# Fitting a minibinder to the DNA polymerase III chi subunit

The surface covered by the binder is a stretch of helix, a neighbouring loop and adjacent strands on the DNA polymerase III chi subunit from Burkholderiales. The binder is a helical protein of 71 residues. All structures and binding outcomes here come from a predictive model, not from measurement.

Target sequence: MSPAIAFHFNVPASPQAYLCRLLRKASLAGLRSWVLLPQDLLRPLDDALWTFSAEDFIPHAVCGIVPPAQWQRAAVVLSDGAMPEPGSGVSVLVNLLPAVPPGFEGFQRLIEVVPEDDALKAAARQRWRHYTGLGYTIERHDVAQLAQRLQER

Starting binder: SDLSSMSYAELQAESIRVRAELGDIEFDEASDPKIRRAQRKSKKAQRRKAALQRLAAELQEAIDEAERQQQ

Modelled complex:
């Protein structure tokens, strides 16, 4: 099985609003998401998911803080590096870490998040080279342009 | 290089290299609107990208033909 790989470019340095919208869309489509992010972004994103919309509750958990039985049912799991077990029912992998996620081949979708920061772009270029070297076709999305289109409908 | 003189392994390696180079061009276009705009205006850049796209397709056809002959 091969995942659909997408790169989301020009993501703001404070990515919480973008991530909430992305994860809400996946959740409304019935997909479970696993988010790999630096430890310093775990709490800000967790807080943002709690407050994102009073009308759109997104059930979520942080890996390592709650027991596995609780995060196995969540629509969104936040992780600072741990991967879901095979067969966990996770469809979407969202990566904010600099390394290629081990086992990414087992998911329906891999979303690579690229902020404007030069060091983070350089790391993302290495991941892009890795995927293209393996023969993947990569979808590309400009987050600033996508957000504008959604507002202008 | 002449594709007819390349081994199957050489074709695969060259295909990976060409796709990686094309991927770098596409990464630059996707990650920077100023680069994307400049490349759309540059006939030299357009010709190079088209040449790489054509070479990638030719390499893939040669790989596919070699695989059919192994059957």
């Amino acid at each position: 099985m091969s995942p659909a790989i997408a790169f989301h470019f020009n993501v703001p340095a404070s990515p919480q609003a973008y991530l909430c919208r992305l994860l809400r869309k996946a959740s409304l489509a019935g997909l479970r998401s696993w988010v790999l992010l630096p430890q310093d972004l775990l709490r800000p994103l967790d807080d943002a998911l709690w407050t994102f919309s009073a009308e759109d509750f997104i059930p979520h958990a942080v890996c390592g803080i709650v027991p596995p039985a609780q995060w196995q049912r969540a629509a969104v799991v936040l992780s600072d590096g741990a991967m879901p077990e095979p067969g966990s029912g996770v469809s979407v992998l969202v990566n904010l870490l600099p390394a290629v996620p081990p086992g990414f081949e087992g998911f329906q979708r891999l979303i690579e998040v690229v902020p404007e920061d030069d060091a983070l772009k350089a790391a993302a270029r290495q991941r892009w080279r890795h995927y293209t070297g393996l023969g993947y076709t990569i979808e590309r999305h400009d987050v600033a342009q996508l957000a504008q289109r959604l507002q202008e409908r | 290089s002449d594709l007819s003189s390349m081994s199957y392994a050489e074709l695969q390696a060259e295909s990976i290299r060409v796709r990686a180079e094309l991927g770098d061009i596409e990464f630059d276009e996707a990650s920077d609107p100023k680069i994307r705009r400049a490349q759309r205006k540059s006939k030299k850049a357009q010709r190079r990208k088209a040449a790489l796209q054509r070479l990638a397709a030719e390499l893939q056809e040669a790989i596919d033909e070699a695989e059919r002959q192994q059957q």

Each mutant is made from the running best and compared with it. Swaps always refer to the binder.

## p.Arg36Glu

Q: What does reversing a charge in binder helix 2 do?

A: Predicted binding is essentially unchanged, and the starting design remains the running best. Arg36's salt bridge to target Asp142 disappears, as does binder Ser31's backbone hydrogen bond with target Lys121. Both appear dispensable here.

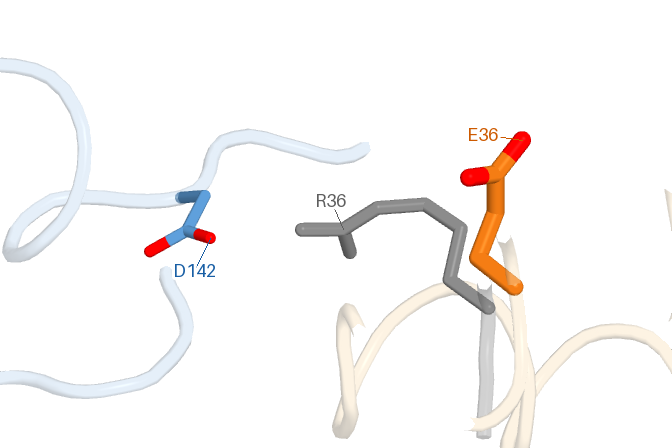
p.Arg36Glu near target Asp142, with the old side chain gray, the new one orange and target residues blue. These views use one predicted model apiece and draw its polar contacts as dashes; a bond that most other predictions lack is treated as absent in the text.

## p.Asp24Glu + p.Leu55Arg

Q: How does a longer acid in helix 1 fare alongside an arginine in helix 3?

A: Predicted affinity rises, making this the running best. Glu24 keeps the aspartate's salt bridges to target Arg125 and Arg129, and now also lies against those residues. Its extra methylene may improve the fit, though both swaps could contribute. Position 55 has no steady target contact in either form.

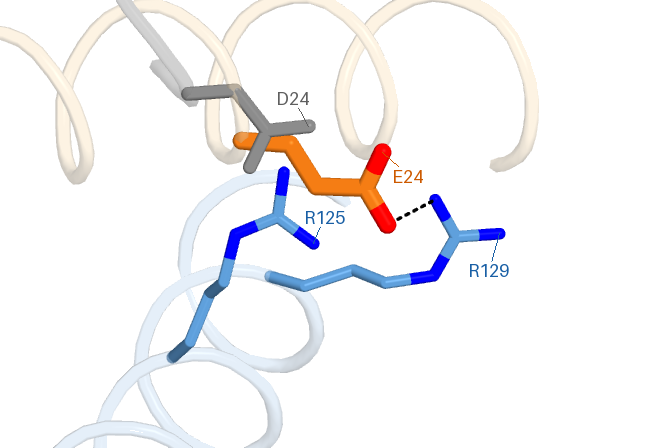
p.Asp24Glu beside target Arg125 and Arg129.

## p.Phe27Ser

Q: What happens when a ring in helix 1 becomes a small polar group?

A: The mutant is far less likely to bind, by the model, which cannot place it reliably. Phe27 nestles among target Phe7, Phe9, Ala124, Arg125 and Trp128. Serine presumably leaves this largely hydrophobic pocket unfilled.

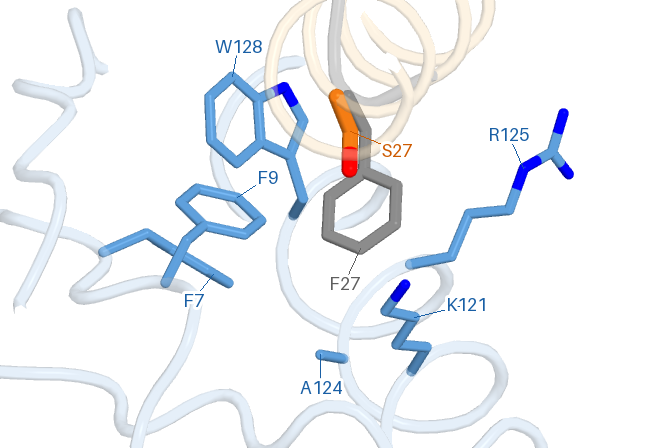
p.Phe27Ser overlaid on the earlier pose, among target Phe7, Phe9, Ala124, Arg125 and Trp128.

## p.Arg19Gln + p.Glu21Ala

Q: What comes of neutralizing two charges in helix 1?

A: Predicted binding is reduced. Arg19 makes a backbone hydrogen bond with target Thr132 and rests against Gly133, while Glu21 only grazes target Arg129. Neither replacement holds a contact. Arg19 looks the greater loss, but this pair cannot establish that.

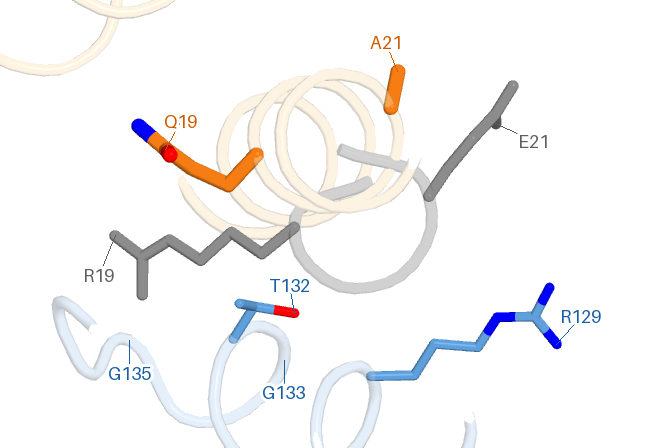
p.Arg19Gln + p.Glu21Ala near target Arg129, Thr132, Gly133 and Gly135.

## p.Arg19Lys + p.Glu24Asp

Q: How do two charge-preserving swaps compare with the running best?

A: They come out behind in the prediction. Lys19 merely brushes target Thr132, losing arginine's hydrogen bond and its contact with Gly133. Asp24 still pairs with target Arg129 but lets go of Arg125, and binder Glu26 leaves target Trp128. Matching the charges evidently does not preserve the fit.

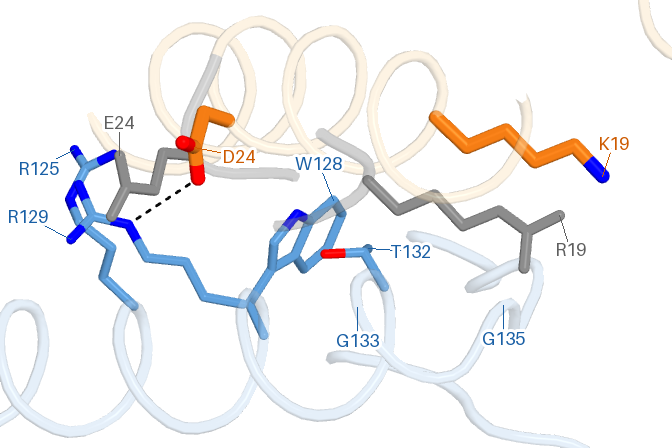
p.Arg19Lys + p.Glu24Asp near target Arg125, Arg129, Thr132 and Gly133.

## p.Glu24Asp + p.Arg40Glu

Q: What if the shorter acid accompanies a charge reversal in helix 2?

A: The calculation strongly disfavors this mutant. Asp24 keeps both salt bridges but no longer lies against target Arg125, and binder Phe27 loses touch with target Phe7. Position 40 has no steady target contact before or after, so the contacts hardly explain so large a drop.

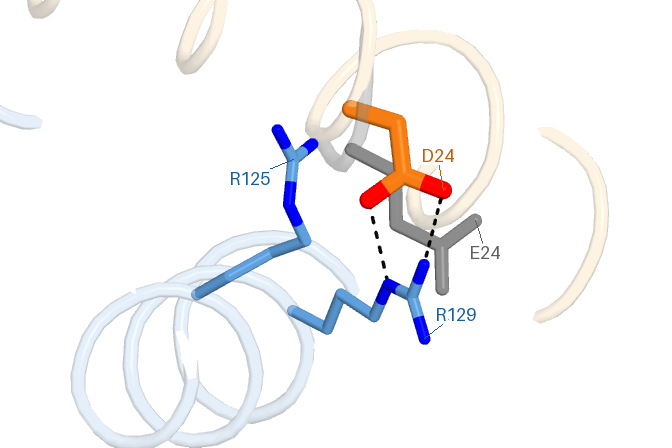
p.Glu24Asp beside target Arg125 and Arg129.

## p.Glu24Met + p.Ala51Ser

Q: How does an uncharged chain at 24 do, with a serine in helix 3?

A: Predicted affinity falls. Met24 lies along target Arg125 and Arg129 as glutamate does, but cannot form salt bridges. Keeping the bulk without the charge may be costly, although the swap at 51, which makes no lasting target contact, could share responsibility.

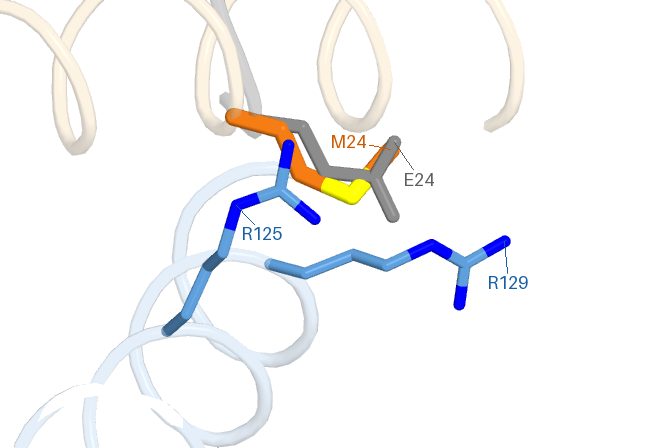
p.Glu24Met beside target Arg125 and Arg129.

## p.Arg19Thr

Q: What does a short, branched residue at 19 do by itself?

A: The mutant is less likely to bind, by the model. Thr19 loses arginine's hold on target Thr132 and Gly133. Binder Ile16 also leaves Gly133, and Glu24 stops lying against Arg129. Binder Ser31 gains contact with target Lys121, but binder Lys49 approaches the like-charged target Arg140. This lone swap suggests that arginine helps seat the helix.

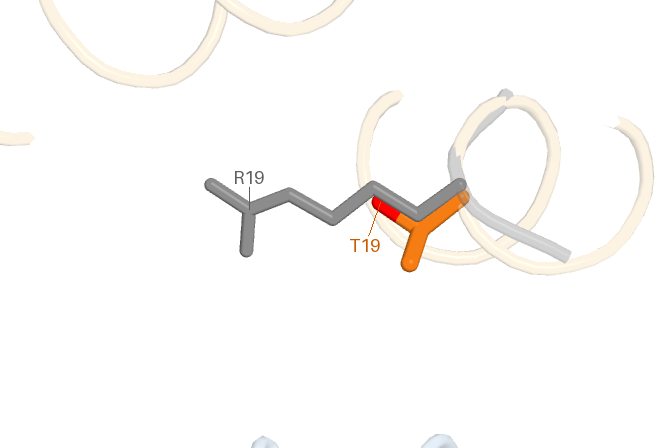
p.Arg19Thr with the old binder overlaid on the new pose and no target residue near enough to draw.

## p.Gly23Tyr + p.Phe27Ile

Q: What follows from adding a ring at 23 and removing the one at 27?

A: Predicted binding is greatly reduced, and no dependable pose emerges. Gly23 makes a backbone hydrogen bond with target Trp128, a close approach that tyrosine could obstruct. Isoleucine is hydrophobic but lacks the flat ring that fills the Phe27 pocket. Either swap might be responsible.

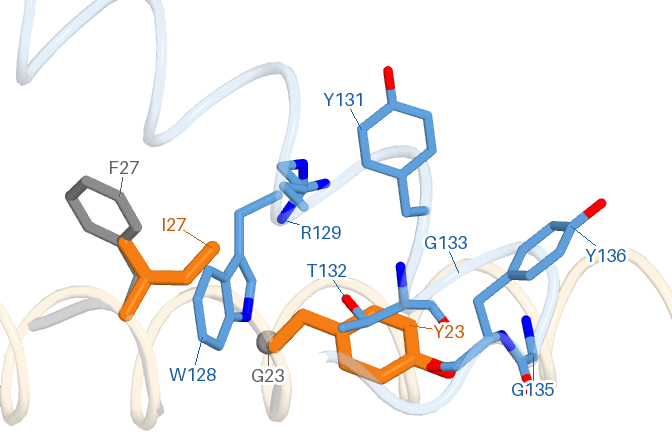
p.Gly23Tyr + p.Phe27Ile overlaid on the earlier pose, near target Trp128, Arg129, Tyr131 and Thr132.

## p.Phe27Asn

Q: How does an amide fare at 27?

A: It comes out far behind in the prediction, without a trustworthy placement. Like serine, asparagine is smaller and more polar than phenylalanine, and probably cannot replace its contacts with target Phe7, Phe9 and Trp128.

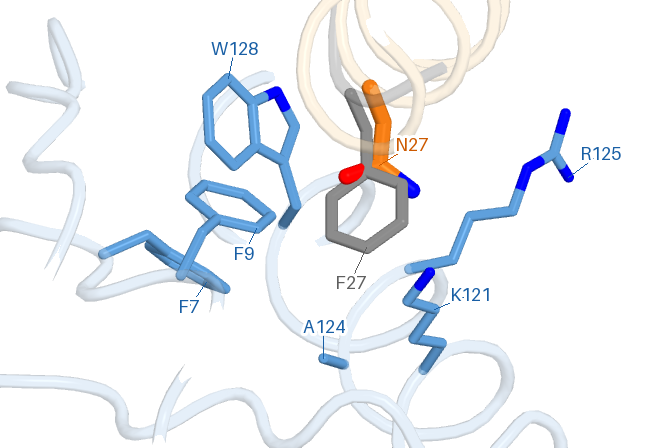
p.Phe27Asn overlaid on the earlier pose, among target Phe7, Phe9, Ala124, Arg125 and Trp128.

## p.Phe27Tyr + p.Asp28Asn

Q: What about adding a hydroxyl to the ring and neutralizing its neighbour?

A: Predicted affinity falls sharply, and the pose is uncertain. The hydroxyl may lack room or a partner in the pocket, while Asn28 cannot keep aspartate's salt bridge to target Arg125. The two effects cannot be separated.

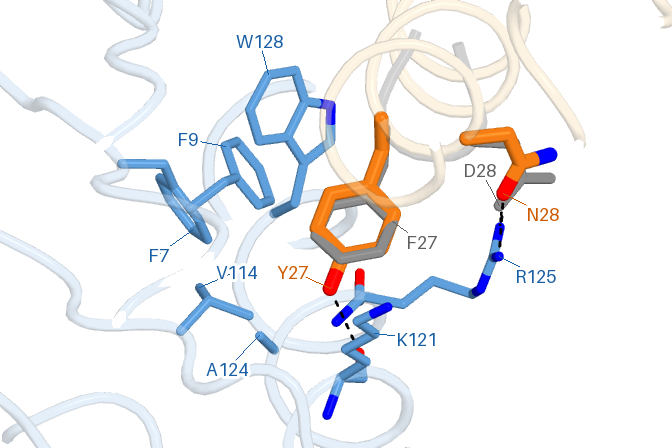
p.Phe27Tyr + p.Asp28Asn near target Phe7, Phe9, Val114, Arg125 and Trp128.

## p.Glu26Met + p.Asp28Pro

Q: What happens when the acids flanking Phe27 are both replaced?

A: The mutant is heavily disfavored by the calculation, which finds no convincing pose. In the running best, Glu26 leans on target Trp128 and Asp28 pairs with target Arg125. Proline removes that charge and may distort helix 1. Methionine's share is unknown.

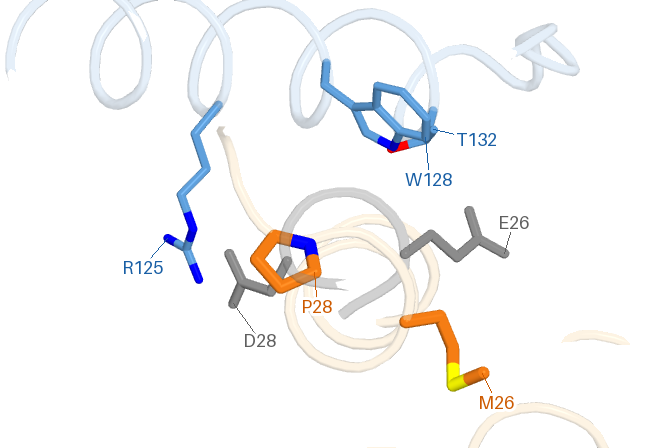
p.Glu26Met + p.Asp28Pro overlaid on the earlier pose, near target Arg125, Trp128 and Thr132.

## p.Glu24Asp + p.Gln70Met

Q: How does the shorter acid do with a swap near the binder's C-terminus?

A: Predicted binding is reduced. Asp24 retains the salt bridges to target Arg125 and Arg129 but loses glutamate's close packing. Binder Ile16 and Phe27 also slip from target Gly133 and Phe7, respectively. Position 70 makes no steady contact, so a looser helix 1 is a plausible cause.

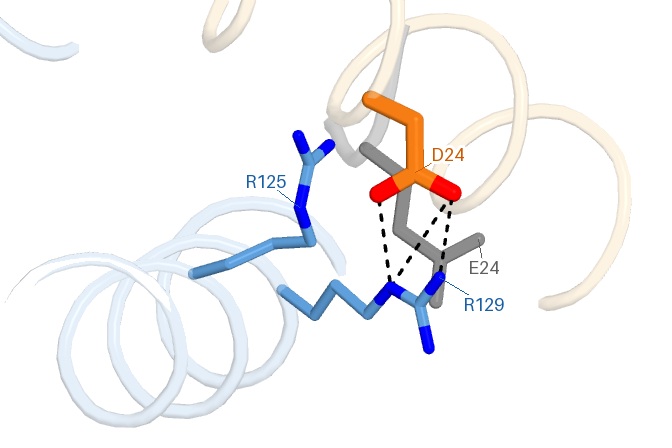
p.Glu24Asp beside target Arg125 and Arg129.

## p.Ser15Leu + p.Ala66Val

Q: What do larger hydrophobic residues in helices 1 and 3 bring?

A: The pair comes out ahead in the prediction and joins Glu24 and Arg55 in the running best. Neither position steadily touches the target before or after, so contacts do not explain the gain. Leucine favors helices more than serine does, which might help.

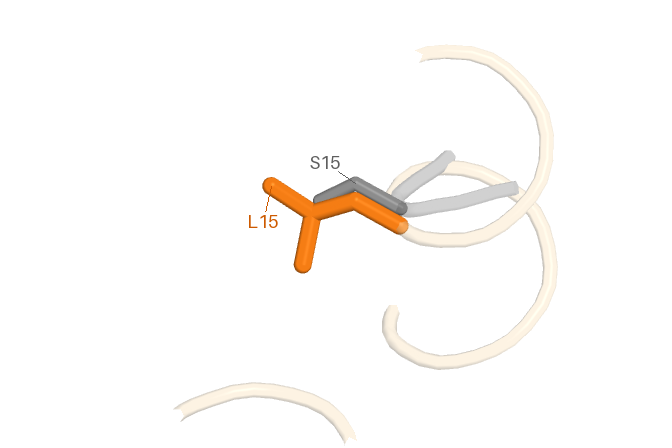
p.Ser15Leu, with no target residue near enough to draw.

## p.Glu24Asp

Q: What does aspartate at 24 do on its own?

A: Predicted affinity falls. This time Asp24 keeps both the packing and the salt bridges with target Arg125 and Arg129, leaving no lost contact to blame. The isolated swap does show that the model prefers glutamate to aspartate here, perhaps for subtler geometric reasons.

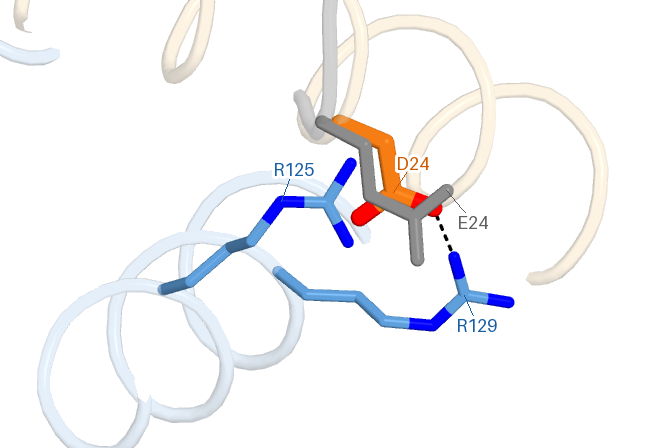
p.Glu24Asp beside target Arg125 and Arg129.

## p.Glu24Gly

Q: What if position 24 has no side chain?

A: Predicted binding is improved, and this becomes the running best. The salt bridges vanish, but Gly24 makes a backbone hydrogen bond with target Arg125. Further backbone hydrogen bonds link binder Ala20 to target Arg129 and binder Ala30 to target Arg140. Removing the side chain may let the helix settle closer than aspartate, glutamate or methionine allows.

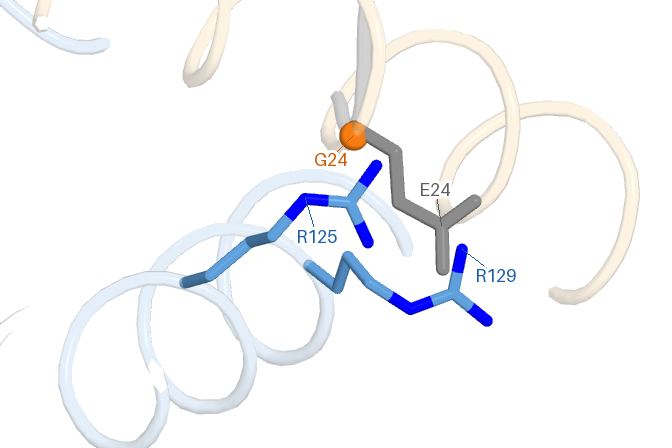
p.Glu24Gly beside target Arg125 and Arg129.

## p.Ala9Glu + p.Ser31Val

Q: What results from an acid early in helix 1 and a valine near its end?

A: Predicted binding is about the same, so neither swap is kept. Val31 retains serine's contact with target Phe9 and adds Lys121. However, binder Phe27 loses target Phe7, and binder Ala30 loses target Trp128 and its hydrogen bond with Arg140. These changes may cancel. Position 9 of the binder has no steady target contact either way.

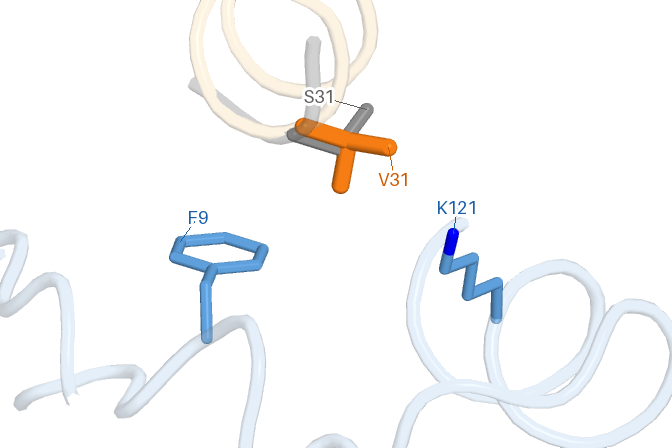
p.Ser31Val beside target Phe9 and Lys121.

## The resulting design

The overall best carries p.Ser15Leu + p.Asp24Gly + p.Leu55Arg + p.Ala66Val. By the model, it is far more likely to bind than the starting design, and its interface is confidently predicted.

Final binder: SDLSSMSYAELQAELIRVRAELGGIEFDEASDPKIRRAQRKSKKAQRRKAALQRRAAELQEAIDEVERQQQ

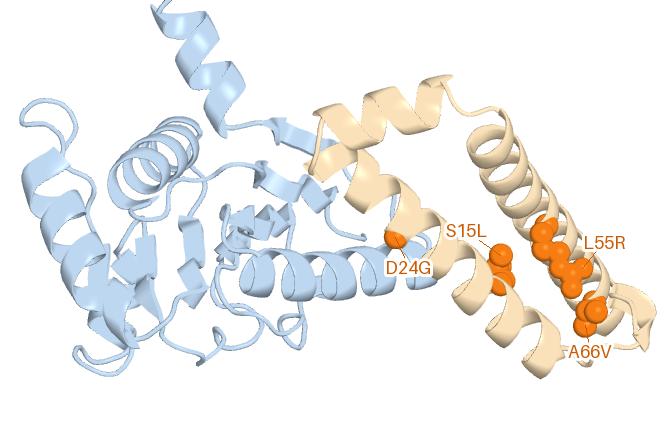
The final complex, with the target pale blue, the binder pale orange and side chains that differ from the start as orange spheres.

## What this target wants

The predictions favor an interface carried by binder helix 1 and centred on phenylalanine at 27, whose ring sits among target Phe7, Phe9, Ala124, Arg125 and Trp128. Arginine is preferred at 19, where it meets target Thr132, Gly133 and Gly135. At 24, glycine does best, then glutamate, then aspartate, suggesting that a close backbone approach can outweigh salt bridges.

Around these, small residues at binder positions 20, 23 and 30 accompany backbone hydrogen bonds with target Arg129, Trp128 and Arg140, respectively. Binder Asp28 pairs with target Arg125, while Ile16, Glu26 and Ser31 add packing. None of these supporting positions was tested alone.

The calculations argue against small polar residues at 27, against replacing Arg19, and against aspartate at 24. Tyrosine at 23, isoleucine or tyrosine at 27, asparagine or proline at 28, methionine at 24 or 26 and glutamate at 40 also warrant caution, although each was disfavored only alongside another swap.